The starting design is a nanobody that sits against a DUF3846 domain-containing protein from Faecalibacillus, using its CDR2 and CDR3 loops and a face of its framework.

Target sequence: MKILIKHPETKPEELEILKLDLQNLSALLECWDIEVIKRPPFDELDIIILADGDGKLRDKQYNFEMWHGGIDKTVLVGTVLFVGINKQDQWIGLSNEQINFVKESFK

Starting nanobody: QVQLQESGGGLVQAGGSLRLSCVASGRISDSWAMVWFRQAPGKERKFVAAIQNSNTNYAESVKGRFTISRDNAKNTVHLQMNSLKPEDTAVYYCHSISLGPYEKYWGKGTQVTVSS

Computed backbone of the complex, before any changes:
């Protein structure tokens, strides 16, 4: 299945992954406590962001931020993943449309 | 809703062994990841070991000394700790995580103290 990986100071890159399990995700995120971010604009297209749940505590490098209106924002640090979510809240691969949306968001 | 309770901590001399248990009060399955973390005084919480399905992973500092195992019939995860060192002294936390639907839970921790 296809997902997107985004490192600090880089654009999102396509990654083929066999399975969305803790072992594979922890290796990519460099953490064992995974945080899920379900926020606009990505969650409106069934895209969630996976990040290090302790990343700010460990002073990981700034990656990007998302604004939710007014002063409300989400700051992401360290490597993150973009994955799809289905109607049963299961984590799945991204469609081509979802991949294009994420890539366009970081042009 | 899941509640996790750790047990089996205590005081042990260096070179000794302890077996930690984590009992879940709600239904969990092999697809849920079960993770042990530890936190020494004044330090950040650190990964120790994880199990999901048949896959196990260990922090480098505990490989060959610690073994994680799961007993699904009892909703229990164990951490067998052998060849204990003073640097293993910490509060050990059990953590469970489901990756679809996303849920995560923490136990309250159990103290392990290794004397020299």
């Amino acid at each position: 299945m296809k997902i997107l990986i985004k490192h600090p100071e880089t654009k999102p890159e396509e990654l083929e992954i066999l399975k969305l399990d803790l072992q594979n995700l922890s290796a990519l995120l460099e953490c064992w406590d995974i945080e899920v971010i379900k926020r606009p604009p990505f969650d409106e297209l069934d895209i969630i962001i996976l990040a290090d749940g302790d990343g700010k505590l460990r002073d990981k490098q700034y990656n990007f931020e998302m604004w939710h209106g007014g002063i409300d924002k989400t700051v992401l640090v360290g490597t993150v993943l973009f994955v799809g979510i289905n109607k049963q809240d299961q984590w799945i691969g991204l469609s081509n449309e979802q991949i294009n949306f994420v890539k366009e968001s970081f042009k | 809703q899941v509640q996790l309770q750790e047990s089996g901590g205590g005081l042990v001399q260096a070179g000794g062994s302890l077996r930690l248990s984590c009992v879940a009060s709600g239904r969990i399955s092999d697809s849920w990841a079960m993770v042990w973390f530890r936190q020494a005084p004044g330090k950040e919480r650190k990964f120790v070991a994880a199990i999901q399905n048949s896959n196990t992973n260990y922090a480098e500092s505990v490989k060959g000394r610690f073994t994680i195992s799961r007993d699904n019939a009892k909703n229990t995860v164990h951490l067998q700790m052998n060849s204990l060192k003073p640097e293993d002294t910490a509060v050990y936390y059990c953590h469970s995580i489901s990756l679809g639907p996303y849920e995560k839970y923490w136990g309250k921790g159990t103290q392990v103290t290794v004397s020299s």

Residues are numbered sequentially along each chain, not by an antibody scheme. All structures and binding outcomes here are computed predictions, not measurements.

The nanobody's Phe37, Phe47, Ala50 and Asn57 gather around the target's Trp32. Its Ala33, Gln52 and Asn55 meet a target helix at Leu22 and Gln23, while CDR3 extends over the target's Asp33 and the strand residues Ile34, Val36 and Trp91. Each mutant carries one swap and is compared with the parent, meaning the best design so far.

The first swap is Tyr102 to Phe, in CDR3. The tyrosine lies against the target's Val36 and Trp91 and hydrogen-bonds to the backbone of Ile34. In the model, the swap appears to improve binding, and this mutant becomes the parent. Phenylalanine gives up the hydrogen bond but rests on all three residues, suggesting that this greasy patch suits a plain ring. Nearby, the nanobody's His95 and Trp106 gain contact with the target's Asp33, its Leu99 shifts from the target's Leu22 to Leu25, and its Asn57 leaves the target's Gln23.

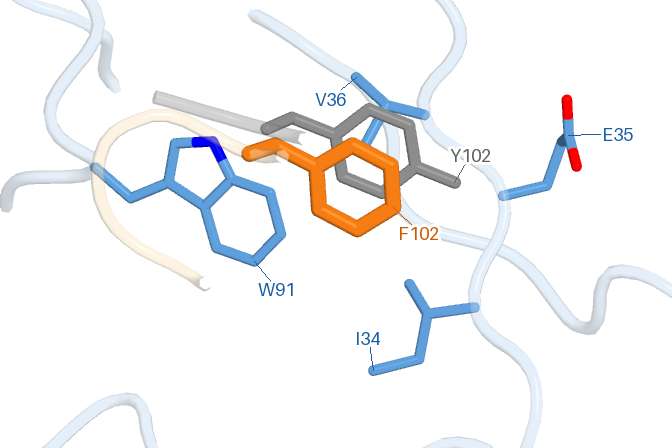
Tyr102 to Phe, with the old side chain in gray, the new one in orange and the target's Ile34, Glu35, Val36 and Trp91 in blue. Only one of the repeated predictions is pictured each time, with dashes for its possible hydrogen bonds; only those that persist from model to model count as bonds in the text.

Phe102 to Met replaces that ring, seated on the target's Ile34, Val36 and Trp91, with a flexible chain. Against the parent, predicted binding is about a tie, so Phe102 stays. Methionine reaches the same residues, although the nanobody's His95 and Trp106 lose touch with the target's Asp33. A long nonpolar side chain can apparently stand in for the ring.

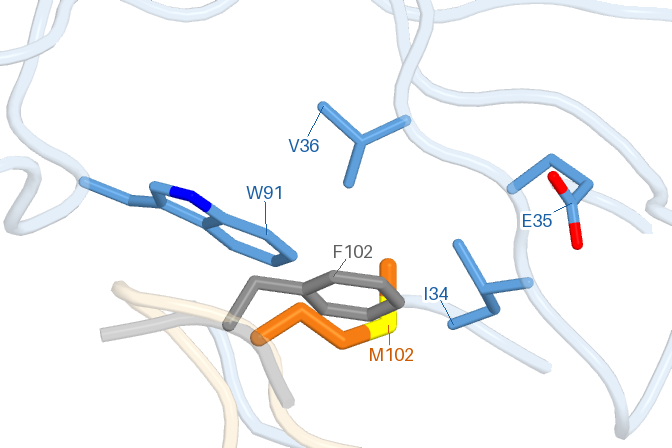
Phe102 to Met beside the target's Ile34, Glu35, Val36 and Trp91.

Lys104 to Gly removes a CDR3 side chain that forms a salt bridge with the target's Asp33 and a hydrogen bond to the backbone of Ile34. This mutant is dropped, as it is predicted to bind far worse. The model cannot place it reliably on the target. Glycine can replace neither side-chain interaction and may also loosen the loop.

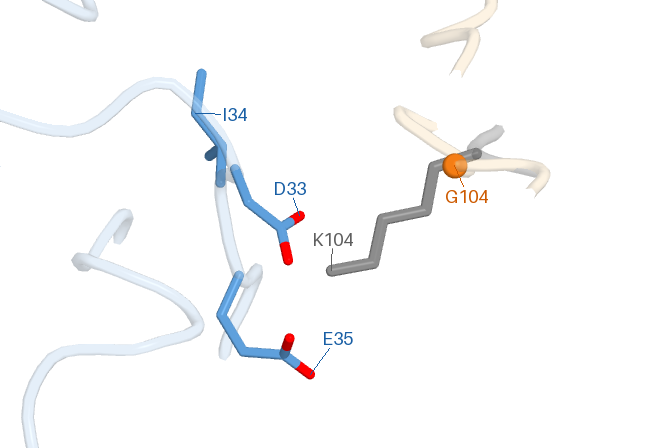
Lys104 to Gly, overlaid on the parent's pose, with the target's Asp33, Ile34 and Glu35.

Phe102 to Thr puts a small, partly polar residue where the ring covers the target's Ile34, Val36 and Trp91. The mutant's predicted grip is far looser than the parent's, and no dependable binding arrangement emerges. Threonine is probably too short to span the patch.

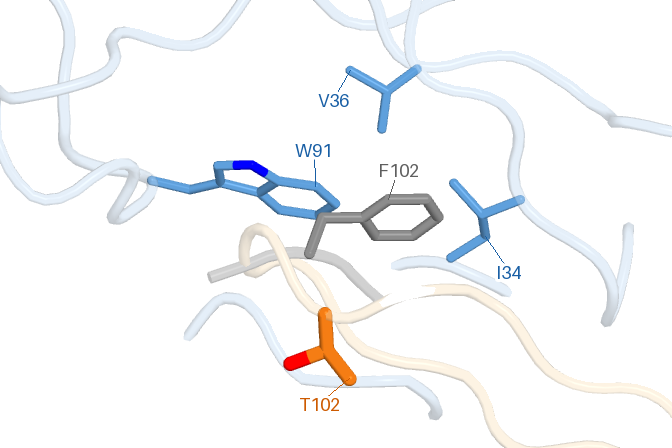
Phe102 to Thr, overlaid on the parent's pose, with the target's Ile34, Val36 and Trp91.

Lys104 to Tyr exchanges the amine that holds the target's Asp33 and Ile34 backbone for a phenol. The swap appears to impair predicted binding severely, leaving the mutant's position on the target uncertain. Tyrosine offers bulk and a hydrogen-bond donor but no positive charge, so simply filling the space seems insufficient.

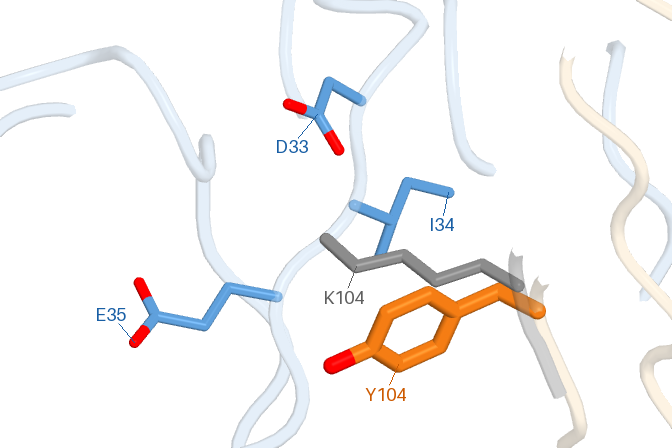
Lys104 to Tyr near the target's Asp33, Ile34 and Glu35.

Ile97 to Tyr enlarges a CDR3 residue that touches the target's Leu22. In predicted binding, the advantage goes to the parent. The tyrosine keeps Leu22 and also reaches Ile34, but the nanobody's Asn55 loses its hydrogen bond to the target's Gln23. Accommodating the rigid ring may disturb the fit of CDR2.

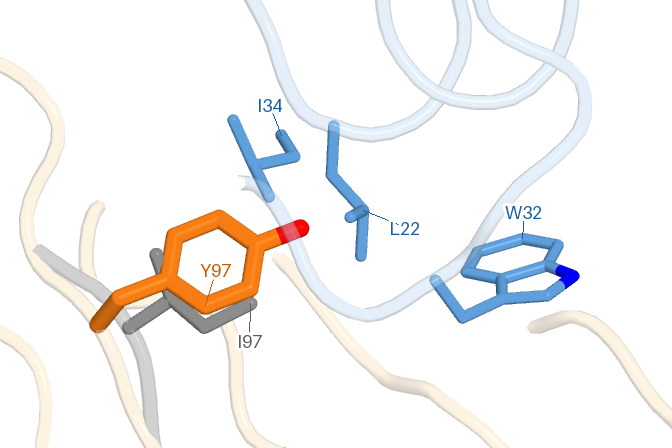
Ile97 to Tyr among the target's Leu22, Trp32 and Ile34.

Asn57 to Ile makes a CDR2 residue that leans on the target's Trp32 nonpolar. With far worse binding predicted, this mutant is discarded. Isoleucine keeps Trp32 and adds the target's Gln23, so lost contacts do not explain the result. Its branching next to the backbone may fit poorly, or the spot may need a polar group.

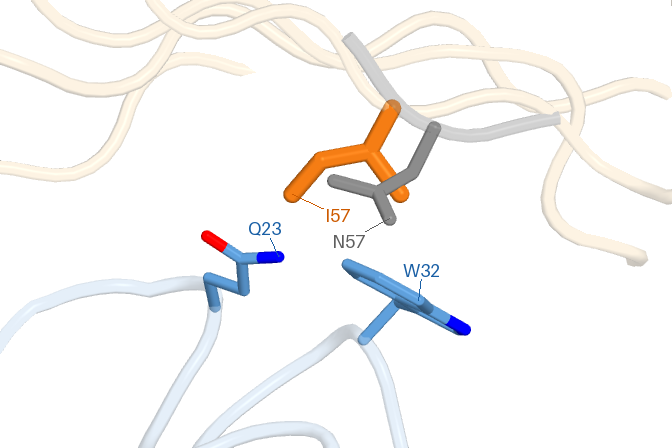
Asn57 to Ile beside the target's Gln23 and Trp32.

Asn57 to Thr changes the same neighbor of the target's Trp32 to a small alcohol. The modeled grip is looser than the parent's. Threonine stays on Trp32 and even hydrogen-bonds to the target's Gln23. It branches like isoleucine but costs less, which suggests that polarity helps here and that asparagine's shape matters too.

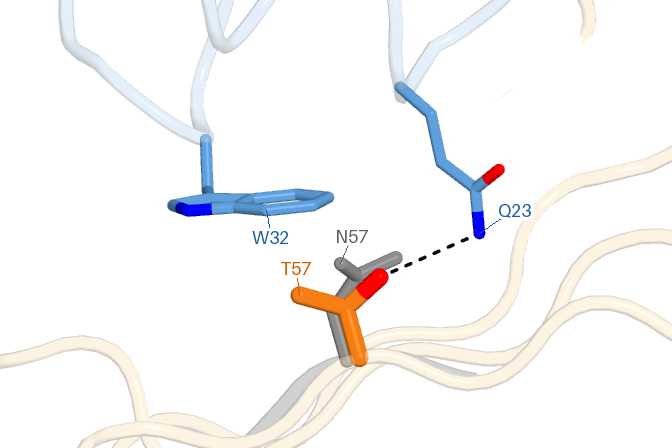
Asn57 to Thr beside the target's Gln23 and Trp32.

Gln52 to Lys alters a CDR2 residue that hydrogen-bonds to the backbone of the target's Leu22. According to the prediction, the swap appears to impair binding greatly. Lysine still lies against Leu22, but the hydrogen bond is gone. A charged amine seems a poor substitute for a neutral amide near the start of this helix.

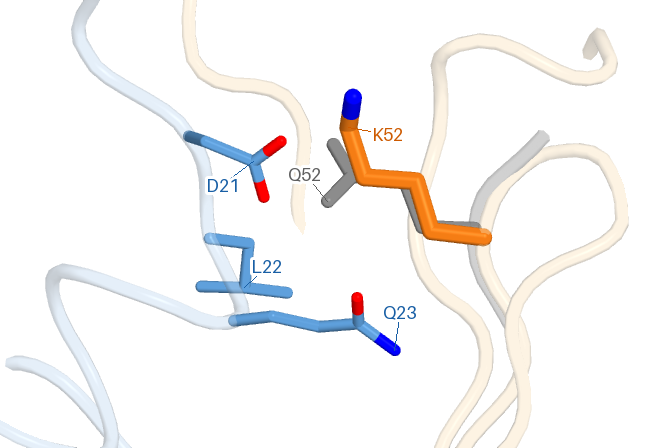
Gln52 to Lys near the target's Asp21, Leu22 and Gln23.

Ser98 to Arg changes a CDR3 residue that has no lasting contact with the target. Here the predicted binding advantage goes to the mutant, which becomes the parent and carries Phe102 and Arg98 forward. Arginine makes no stable contact either, so the contacts leave the gain unexplained. Longer-range attraction to the target's acidic residues, or an effect on loop shape, is possible.

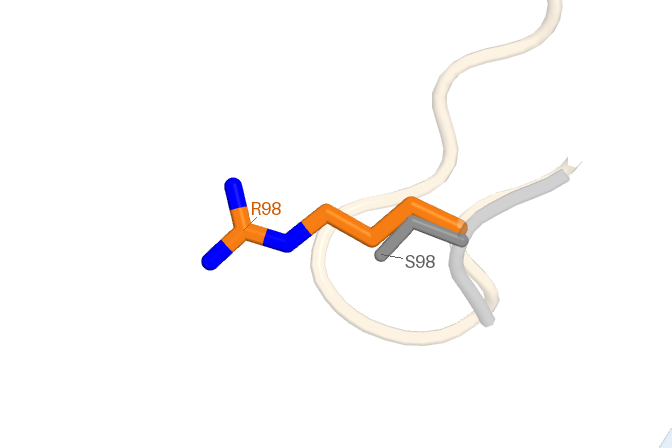
Ser98 to Arg, with no target residue close enough to be drawn.

Gln52 to Asn shortens the side chain that bonds to the backbone of the target's Leu22, while keeping its amide. The mutant is set aside, with binding predicted to be far worse. Asparagine only grazes the target's Leu22 and Gln23. The nanobody also loses the hydrogen bond from Asn55 to the target's Gln23, and the contacts of Phe37 and Pro101 with the target's Asp33 and Asp89, respectively. Together with the lysine result, this suggests that position 52 needs both the amide and glutamine's reach.

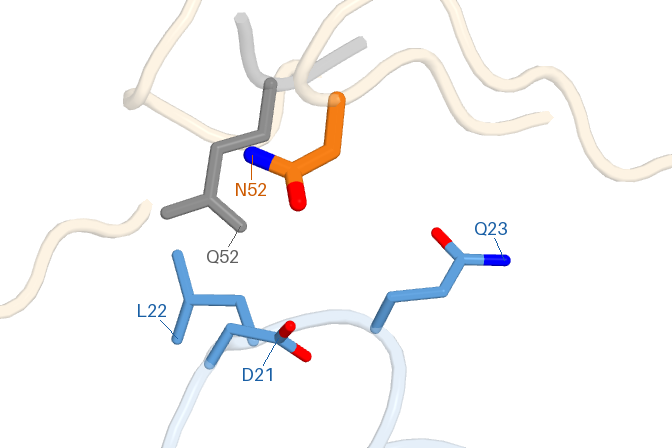
Gln52 to Asn near the target's Asp21, Leu22 and Gln23.

Lys104 to His puts an imidazole in place of the amine that binds the target's Asp33 and Ile34 backbone. The computed grip is much looser than before. Histidine only brushes those residues, and the nanobody's Phe102 slips off the target's Ile34. Histidine is shorter and mostly uncharged at neutral pH, so all the swaps here point to a need for a long, positive side chain.

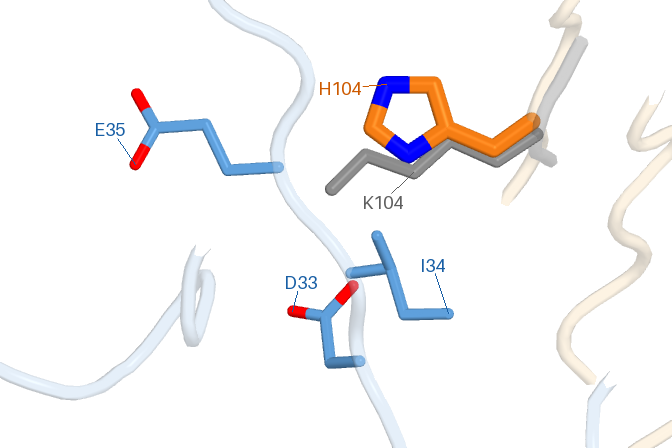
Lys104 to His near the target's Asp33, Ile34 and Glu35.

Phe102 to Leu sets a branched aliphatic residue where the ring meets the target's Ile34, Val36 and Trp91. The swap appears to impair modeled binding sharply. Leucine retains Val36 and Trp91 but touches Glu35 instead of Ile34, while the nanobody's Phe37 and Trp106 lose the target's Asp33. Being hydrophobic is apparently not enough, since phenylalanine and methionine both reach Ile34 and the more compact leucine misses it.

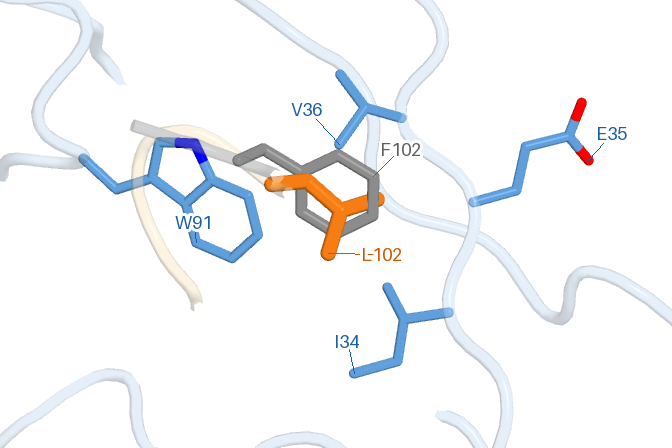
Phe102 to Leu beside the target's Ile34, Glu35, Val36 and Trp91.

Ile97 to Pro changes the residue that touches the target's Leu22 to one that constrains the backbone. The predicted comparison favors the parent by a wide margin, and the model finds no convincing placement for the mutant. Proline lacks a backbone NH and may distort the base of CDR3.

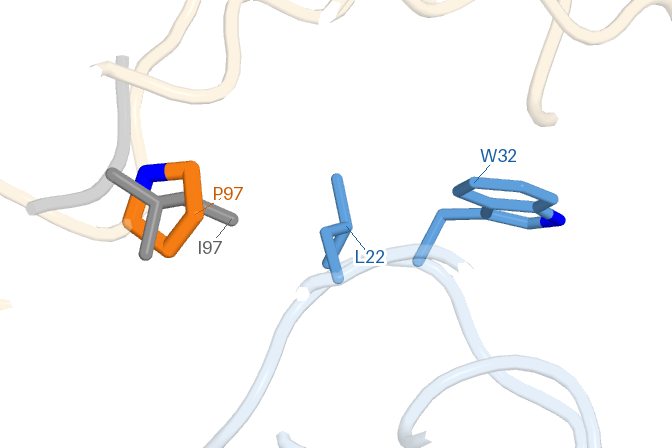
Ile97 to Pro, overlaid on the parent's pose, with the target's Leu22 and Trp32.

Ile97 to Met gives that same neighbor of the target's Leu22 a longer, unbranched chain. This mutant is a keeper, predicted to bind far better, and the parent now carries Met97, Arg98 and Phe102. Methionine leaves Leu22 and settles against the target's Asp33 and Ile34. The nanobody's Leu99 moves back from the target's Leu25 to Leu22, while its Gln52 and His95 nestle against the target's Asp21 and Asp33, respectively. Tyrosine also reached Ile34, so the likely benefit is a flexible chain that gets there without upsetting CDR2.

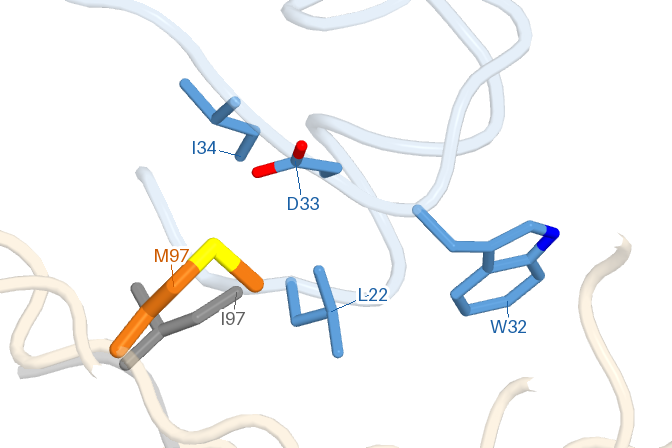
Ile97 to Met among the target's Leu22, Trp32, Asp33 and Ile34.

Phe102 to Glu brings a negative charge to the ring's place on the target's Ile34, Val36 and Trp91. The expected grip is far looser than the parent's, and no trustworthy complex is obtained. A carboxylate is probably costly to bury on this nonpolar patch, especially with the target's Asp33 and Glu35 nearby.

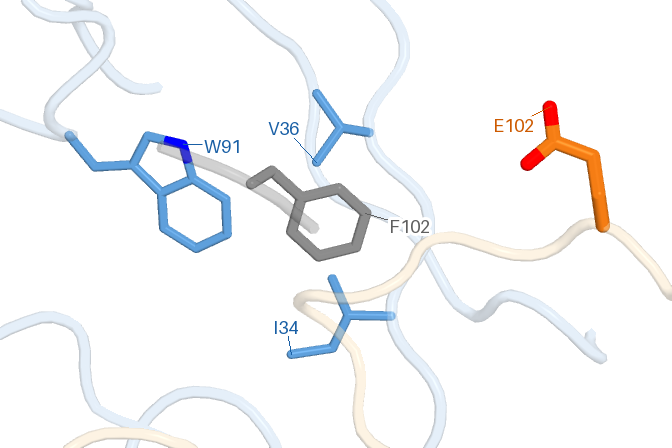
Phe102 to Glu, overlaid on the parent's pose, with the target's Ile34, Val36 and Trp91.

Leu99 to Phe enlarges a CDR3 residue that lies against the target's Asp21, Leu22 and Trp91. The swap appears to have essentially no effect on predicted binding, so Leu99 stays. The ring keeps those partners and adds the target's Leu25 and Ile34, and the backbone of the nanobody's Gly100 hydrogen-bonds to the target's Gln90. There seems to be room for a larger hydrophobic group, but the added contacts bring no evident gain.

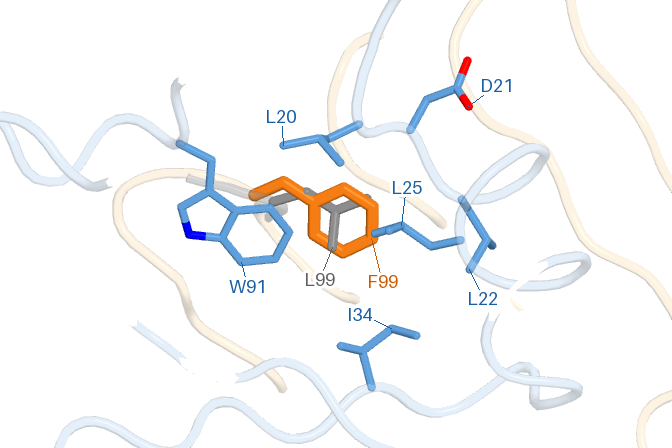
Leu99 to Phe among the target's Leu20, Asp21, Leu22, Leu25, Ile34 and Trp91.

Pro101 to Trp places a large ring in CDR3 where proline touches the target's Asp89. In predicted binding, the parent holds a large advantage. Tryptophan contacts the target's Gln90 instead, and the nanobody's Gly100 gains a backbone hydrogen bond with the target's Trp91. However, the nanobody's Phe102 leaves the target's Ile34 and Trp91 and picks up Lys38. Proline probably shapes the loop so that its neighbor sits on the hydrophobic patch.

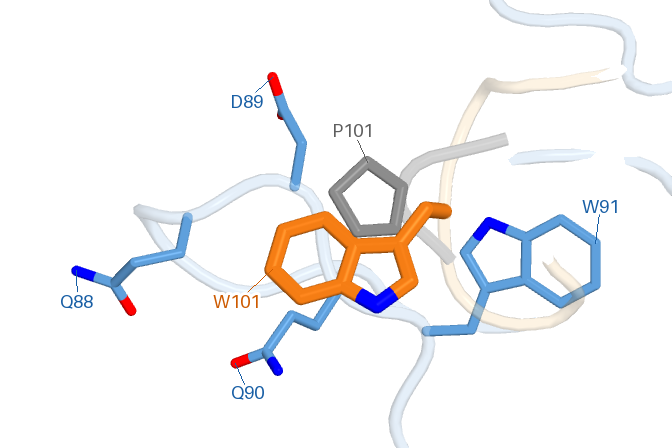
Pro101 to Trp beside the target's Gln88, Asp89, Gln90 and Trp91.

The best design overall combines Tyr102 to Phe, Ser98 to Arg and Ile97 to Met. It is predicted to bind far better than the start, with a confidently modeled interface. That interface also includes framework salt bridges from Glu44 to the target's Arg58 and from Arg45 to the target's Asp54, which no mutant tests directly.

Final nanobody: QVQLQESGGGLVQAGGSLRLSCVASGRISDSWAMVWFRQAPGKERKFVAAIQNSNTNYAESVKGRFTISRDNAKNTVHLQMNSLKPEDTAVYYCHSMRLGPFEKYWGKGTQVTVSS

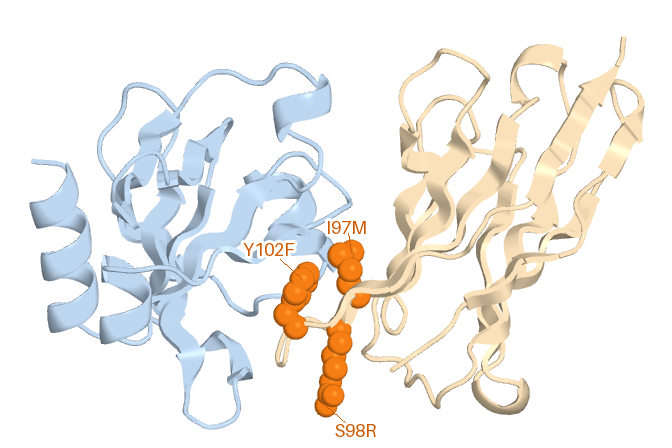
The final complex, with the target in pale blue, the nanobody in pale orange and the side chains that differ from the start as orange spheres.

For this target, the predictions favor a CDR3 that covers nonpolar surface and answers a nearby negative charge. The target's Ile34, Val36 and Trp91 are best met by phenylalanine or methionine at nanobody position 102, with Pro101 kept beside it. The target's Asp33 and Ile34 suit a flexible methionine at 97 and call for lysine at 104. Position 99 accepts leucine or phenylalanine against the target's Leu22 and Trp91, and arginine is preferred to serine at 98 despite making no steady contact. In CDR2, the predictions favor Gln52 for the backbone of the target's Leu22, and Asn57 alongside the framework phenylalanines around the target's Trp32.

They disfavor short, branched or acidic residues at 102, loss of the charge at 104, proline or tyrosine at 97, tryptophan at 101, and the tested replacements for the amides at 52 and 57. Extra contacts alone are a poor guide here: the favored side chains fit their own patch while leaving the key neighboring interactions in place.